Scientist: The target is a DUF4145 domain-containing protein: MMKFLLGLLGFKSRSNFKKVDWLAVDVKLRQFNQMSLSADQATKKQLLIQADNLVDQILKQSSTRGQTMGERLKALRSILPSKLYSRLWQAHIKRNELVHESDSFVADWEIQKHLQSFKEAIEYLRGR

The starting design is a 68-residue minibinder: NMSPEELVAALRSVENEIRKAQKRIAAHRESGGDGAIGDIEDQLQIIEDLLEDYESFSTELRRQLRAQ

The two are predicted to dock like this:
């Protein structure tokens, strides 16, 4: 009976976002709001780095497939709306640039754009 | 709220981000298509979003200059 029901409904999904520690996620999101008020460049860069890491922790806790974060993000293509998926990639690419370029500058509008993109992706996955 | 000077800087930054996306597309074609940045369609969607940002900043700059 159980095999028949699972086969009929196509239970091939490997991601389970119910498994994520959403209370811990909410604590981090509150911390990000406080960090976003800072004028300090190091804090702004750290905010984006930590938000990117939080997304990947959610993907790992949900058992999303992939050996690297890039591979796990690609797995989200079939889950996220196309515009949100694209904005999440922009945010992740920016985080990689910040890690690899010590002299980089991040404007306030970039911080708000990418932080919003991370938050929207997280909230979408929460509702899954 | 952004000043006119900040809006000009934002417009230039968005132009640079578009150029970076175009370079990622070129690199993807040369490498046979695998990498951490997604595929060419993903980069084209990024460019489309960046053009929307450009239009938004440009519109706001014109609004502020007319108000002066």
């Amino acid at each position: 009976m159980m095999k028949f029901l699972l086969g009929l409904l196509g239970f091939k999904s490997r991601s389970n976002f119910k498994k994520v520690d959403w209370l811990a996620v909410d604590v981090k999101l509150r911390q990000f709001n406080q960090m976003s008020l800072s004028a300090d460049q190091a804090t702004k860069k750290q905010l984006l780095i930590q938000a990117d890491n939080l997304v990947d922790q959610i993907l790992k806790q949900s058992s999303t497939r992939g050996q690297t974060m890039g591979e796990r993000l690609k797995a989200l293509r079939s889950i996220l709306p196309s515009k949100l998926y694209s904005r999440l990639w922009q945010a992740h690419i920016k985080r990689n640039e910040l890690v690899h370029e010590s002299d980089s500058f991040v404007a306030d509008w970039e911080i708000q754009k990418h932080l919003q993109s991370f938050k929207e992706a997280i909230e979408y996955l929460r509702g899954r | 709220n952004m000043s006119p000077e900040e809006l000009v800087a934002a417009l230039r930054s968005v132009e640079n981000e578009i150029r970076k996306a175009q370079k990622r597309i070129a690199a993807h074609r040369e490498s046979g298509g695998d990498g951490a940045i997604g595929d060419i369609e993903d980069q084209l969607q990024i460019i489309e979003d960046l053009l929307e940002d450009y239009e938004s900043f440009s519109t706001e700059l014109r609004r502020q200059l007319r108000a002066q």

Colleague: Every structure and every effect on binding here is computed, not measured.

Scientist: The binder's A10, in helix 1, rests against the target's W109. What does A10V do?

Colleague: It is predicted to diminish binding sharply, so the starting design remains the reference. The model cannot place the variant reliably, leaving no contacts to interpret. Perhaps branched valine is too bulky beside the tryptophan ring, or less suited to the helix.

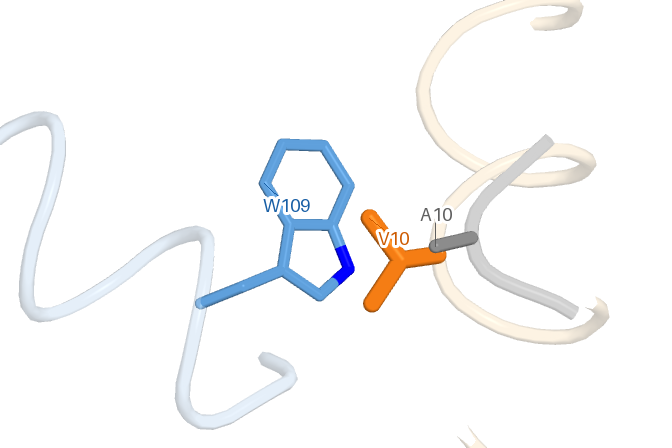
A10V is overlaid on the earlier pose beside target W109, with the old side chain gray, the new one orange and target residues blue. Throughout, dashed lines are the polar contacts of just the one model drawn; the text goes by what most predictions agree on, which may be fewer bonds.

Scientist: What about G38N? That binder loop glycine only grazes target K74.

Colleague: This variant outperforms the start in silico and becomes the reference. N38 lies against target R77, suggesting that a side chain here reaches surface that glycine leaves uncovered.

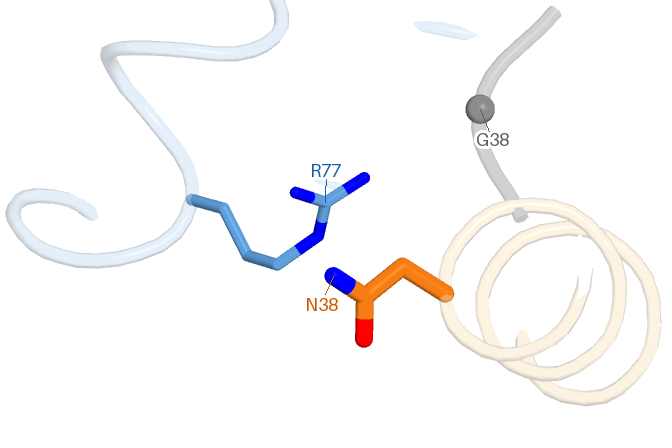
G38N is shown with target R77, the old binder overlaid on the new pose.

Scientist: Binder R24 touches target I93, while I46, in helix 2, meets target Q90 and has a backbone hydrogen bond with S86. How does R24F+I46L fare?

Colleague: It is expected to be a much weaker binder. F24 finds no lasting partner, and L46 still meets Q90 but loses the S86 bond. Binder D49 bonds to S86 instead, while helix 1 loses V14's contact with target W109 and K20's salt bridge to target E97. That helix may have shifted, through either substitution.

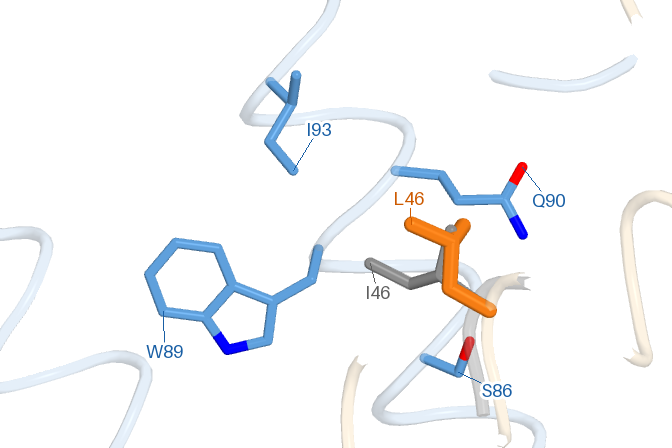
I46L is shown with target S86, W89, Q90 and I93.

Scientist: And E17Y+I40V? Binder E17 sits near the like-charged E97 and E110 of the target, and I40 has no consistent contact.

Colleague: By the model, this variant is far less likely to bind, and its placement is uncertain. Removing the charge should ease repulsion, so tyrosine's bulk or valine's effect on helix 2 may outweigh that relief.

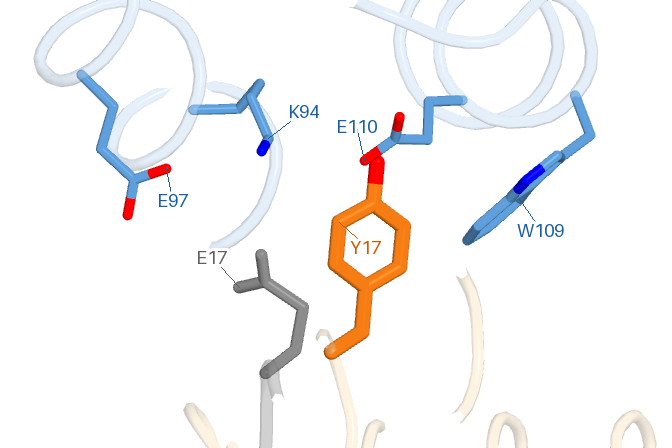
E17Y is overlaid on the earlier pose near target K94, E97, W109 and E110.

Scientist: N38E+I46N changes the binder residue against target R77 and the one meeting S86 and Q90. What happens?

Colleague: It underperforms badly in silico. E38 hardly reaches R77 despite the opposite charge. N46 touches and hydrogen-bonds to Q90 but loses the S86 bond. Binder S13 and E17 gain contact with target W109 as M2 loses it, and binder D42 lets go of target Y85. Poorer packing around the loop and helix 2 could be responsible.

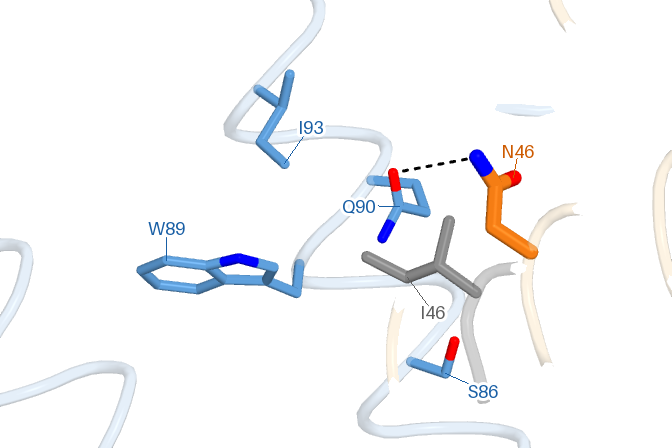
I46N is shown with target S86, W89, Q90 and I93.

Scientist: Binder V14 leans on target W109, and R24 on target I93. What comes of V14F+R24S?

Colleague: The pair is predicted to diminish binding greatly. F14 still meets W109, but S24 has no stable contact. Binder D49 gains a bond to target S86 while losing its links to Q90 and K113. The larger ring might displace the binder, though shortening R24 could matter as much.

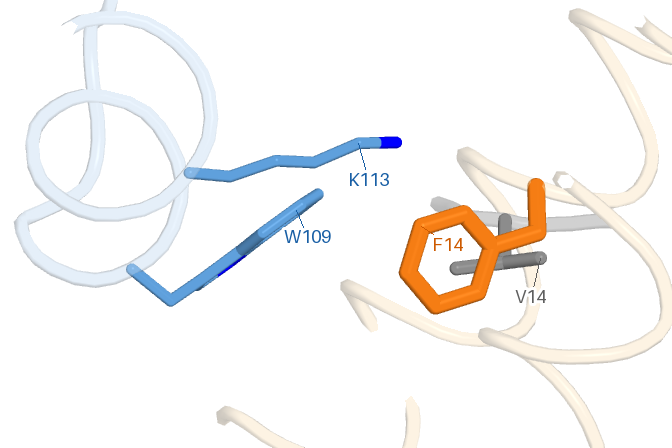
V14F is shown with target W109 and K113.

Scientist: Binder D49 forms salt bridges with target R87 and K113 and a hydrogen bond with Q90. What does D49K do?

Colleague: It makes the design far less likely to bind, by the model, and no dependable pose emerges. The likely cause is a positive charge placed beside two positive target residues.

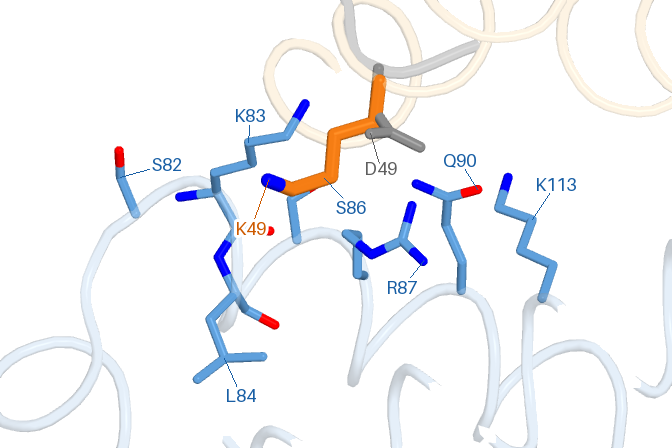
D49K is overlaid on the earlier pose near target K83, R87, Q90 and K113.

Scientist: Further along helix 2, D53 pairs with target K113 and F57 lies against target W109. How about D53E+F57L?

Colleague: A much weaker binder is expected, with no trustworthy placement. Both substitutions look conservative, but glutamate moves the charge outward and leucine gives up an aromatic ring. Either might spoil the fit.

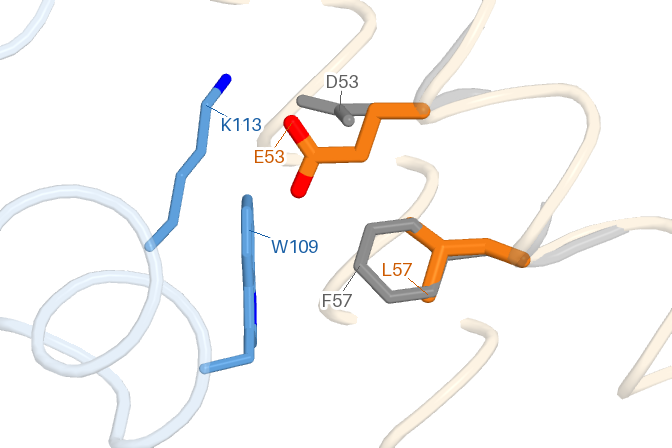
D53E+F57L is overlaid on the earlier pose beside target W109 and K113.

Scientist: What of I46V+D49K? The old binder residues share target Q90, with I46 also reaching S86, and D49 reaching R87 and K113.

Colleague: It underperforms the reference by a wide margin in silico and cannot be placed with confidence. D49K does the same alone, so charge reversal probably suffices, and we learn little about valine.

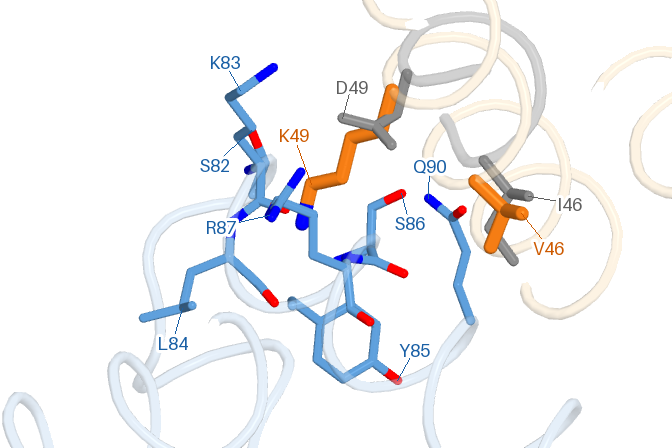
I46V+D49K is overlaid on the earlier pose near target K83, S86, R87 and Q90.

Scientist: R24L+D53N alters the binder's contact with target I93 and its salt bridge to K113. What is the result?

Colleague: It is predicted to diminish binding. L24 makes no lasting contact, while N53 still touches K113, with a hydrogen bond replacing the salt bridge. Binder D49 gains packing against target R87, but hydrogen bonds from D42 to target Y85 and from Q45 to target S86 disappear. Losing either the charge pair or arginine's reach could explain it.

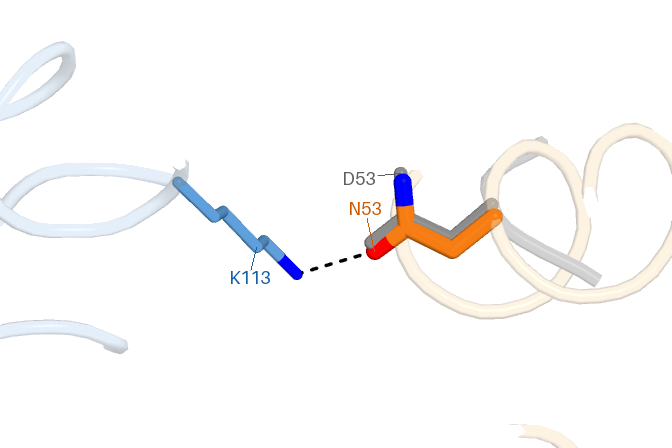
D53N is shown with target K113.

Scientist: And E17Q+Q45L? Binder E17 is close to target E97 and E110, and Q45 has that backbone hydrogen bond with S86.

Colleague: This is expected to be a stronger binder, and both substitutions join G38N in the reference. Q17 lightly brushes target W109 and E110, and L45 settles against target S82. Glutamine plausibly removes repulsion without adding bulk, while leucine offers nonpolar surface and suits a helix. Neither can be credited alone.

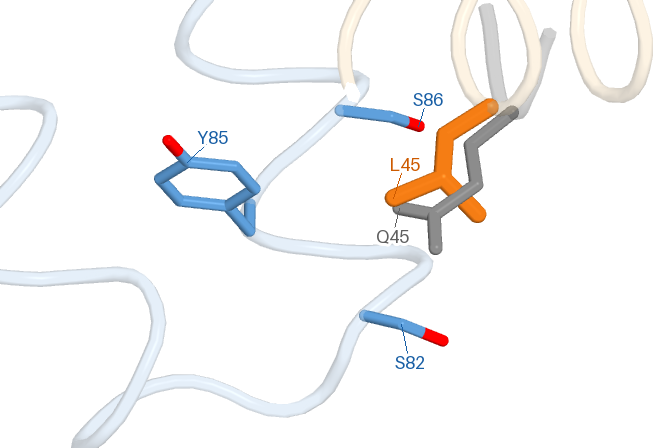
Q45L is shown with target S82, Y85 and S86.

Scientist: Binder S3, in a loop near the chain's start, has no regular target partner. What does S3T do?

Colleague: Predicted binding is about the same, so the reference keeps serine. T3 has no regular partner either, which fits a position outside the interface.

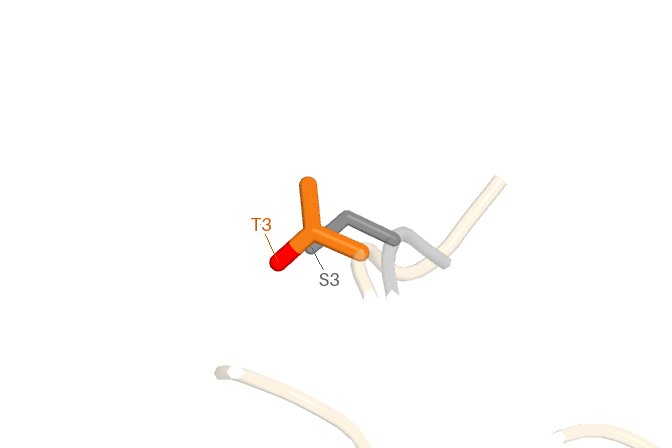
S3T is shown with no target residue close enough to draw.

Scientist: Binder S13 only skims target W109 and E110. How does S13T fare?

Colleague: It performs about level with the reference in silico and is not kept. T13 does rest against W109, but the extra methyl group apparently adds little.

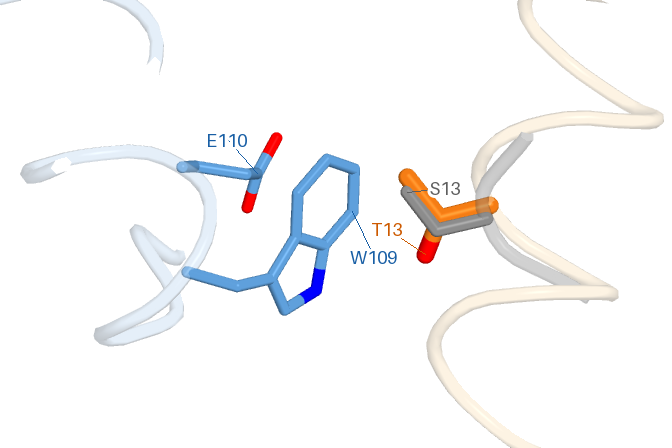
S13T is shown with target W109 and E110.

Scientist: S13R+L50N changes that same serine and the binder leucine lying against target Q90. What follows?

Colleague: The model makes it much less likely to bind. R13 forms salt bridges with target E97 and E110 and touches W109, though it also nears the positive K94. Binder E41 and L45 gain contacts with target R77 and Y85, respectively. However, N50 scarcely reaches Q90, and binder I46 loses its packing there too. Uncovering Q90, or repulsion from K94, may outweigh the new salt bridges.

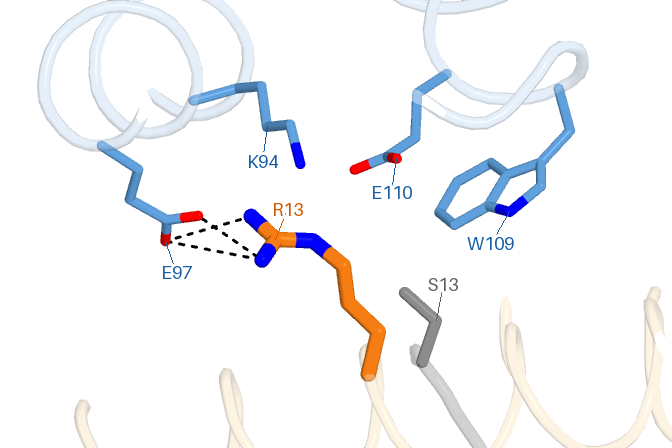
S13R is shown with target K94, E97, W109 and E110.

Scientist: Binder N38 rests on target R77, while D49 pairs with target K83, R87 and K113 and hydrogen-bonds to Q90. What about N38L+D49S?

Colleague: It is predicted to boost binding and becomes the reference. L38 lies against target W89, and neighboring binder I37 gains contacts with target G70 and W89, plus a backbone hydrogen bond with K74. S49 gives up the salt bridges but hydrogen-bonds to R87 and Q90. Nonpolar packing may seat the loop better, though the two contributions cannot be separated. At least alongside L38, position 49 needs no negative charge.

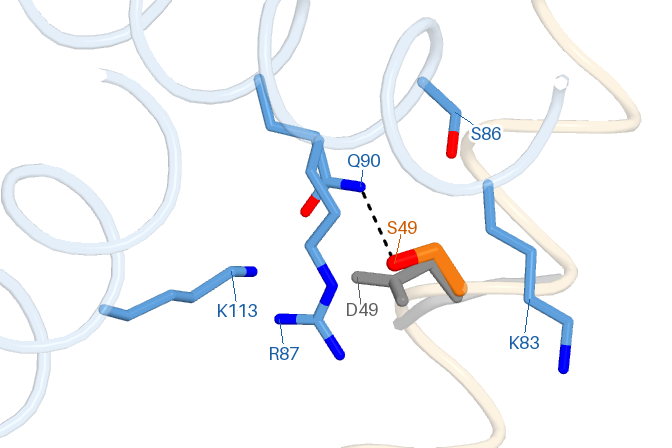
D49S is shown with target K83, S86, R87, Q90 and K113.

Scientist: With binder I37 against target G70, K74 and W89, and D39 salt-bridged to K74, what does I37V+D39N do?

Colleague: It underperforms heavily in silico. V37 retains only W89, and N39 just brushes target R77. Binder D42 loses its salt bridge to K74 and its hydrogen bond to target Y85, and D53 loses its bridge to target R87. A shorter side chain and a missing charge may together unseat the loop.

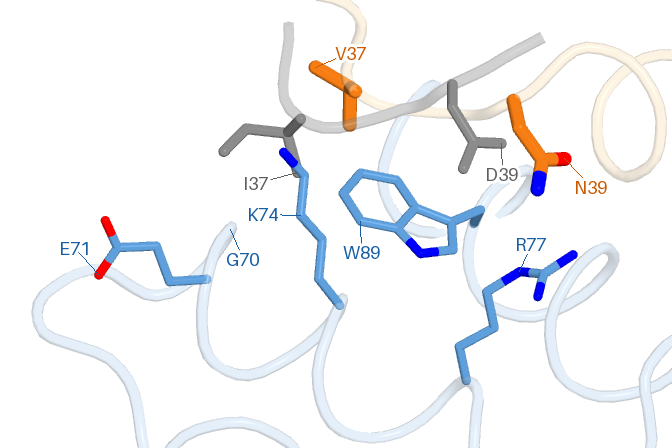
I37V+D39N is shown with target G70, E71, K74, R77 and W89.

Scientist: And R24I+I37D? Binder R24 now only grazes target I93, and I37 has those same contacts.

Colleague: A weaker binder is expected, so the reference stands. I24 has no stable partner. D37 keeps target W89 and the backbone bond with K74 but loses G70. The salt bridges from binder D39 and D42 to K74 vanish, as does D53's to target R87. Another acid beside D39 and D42 might disturb their arrangement, although R24I may contribute.

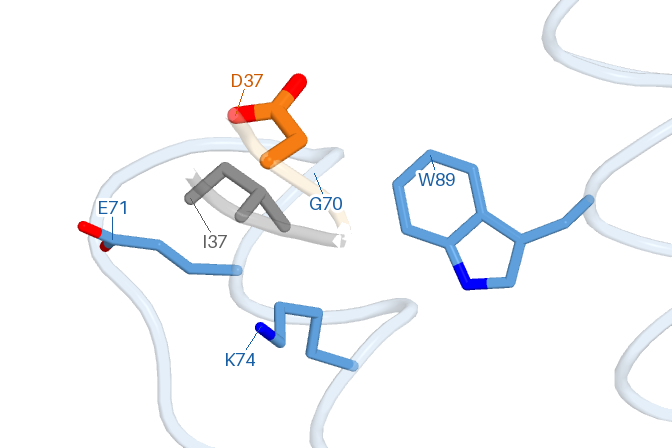
I37D is shown with target G70, E71, K74 and W89.

Scientist: Which design is best overall?

Colleague: The one carrying E17Q+G38L+Q45L+D49S relative to the start. It is expected to be a far stronger binder, and its interface is modelled with confidence: NMSPEELVAALRSVENQIRKAQKRIAAHRESGGDGAILDIEDQLLIIESLLEDYESFSTELRRQLRAQ

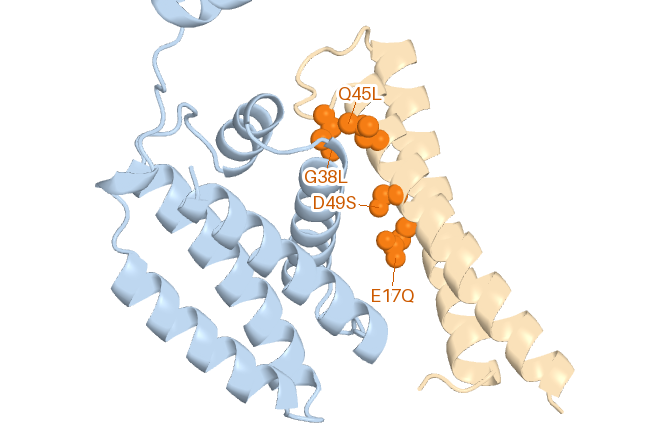
The final complex shows the target in pale blue and the binder in pale orange, with side chains that differ from the start as orange spheres.

Scientist: So what does this target want from a binder?

Colleague: The predictions favor nonpolar cover for two target tryptophans: binder M2, a small A10 and aromatic F57 at W109, and I37 and L38 at W89. Along helix 2, they favor aliphatic side chains, with L45 against target S82, I46 against S86 and Q90, and L50 against Q90.

Around that packing, they favor complementary charges. Binder D39 and D42 pair with target K74, E52 with target K83, D53 with target R87 and K113, and K20 with target E97. Neutral hydrogen-bonding residues suit two other sites: binder Q17 beside target E110, and S49 beside target R87 and Q90.

The clearest things to avoid, by the model, are valine at binder position 10 and lysine at 49. Evidence from paired substitutions also argues, less firmly, against large rings at 14 or 17, polar replacements at 37, 46 or 50, removing the charge at 39 or 53, and replacing R24. Even conservative changes at 37, 46, 53 and 57 appear only in variants predicted to bind less well.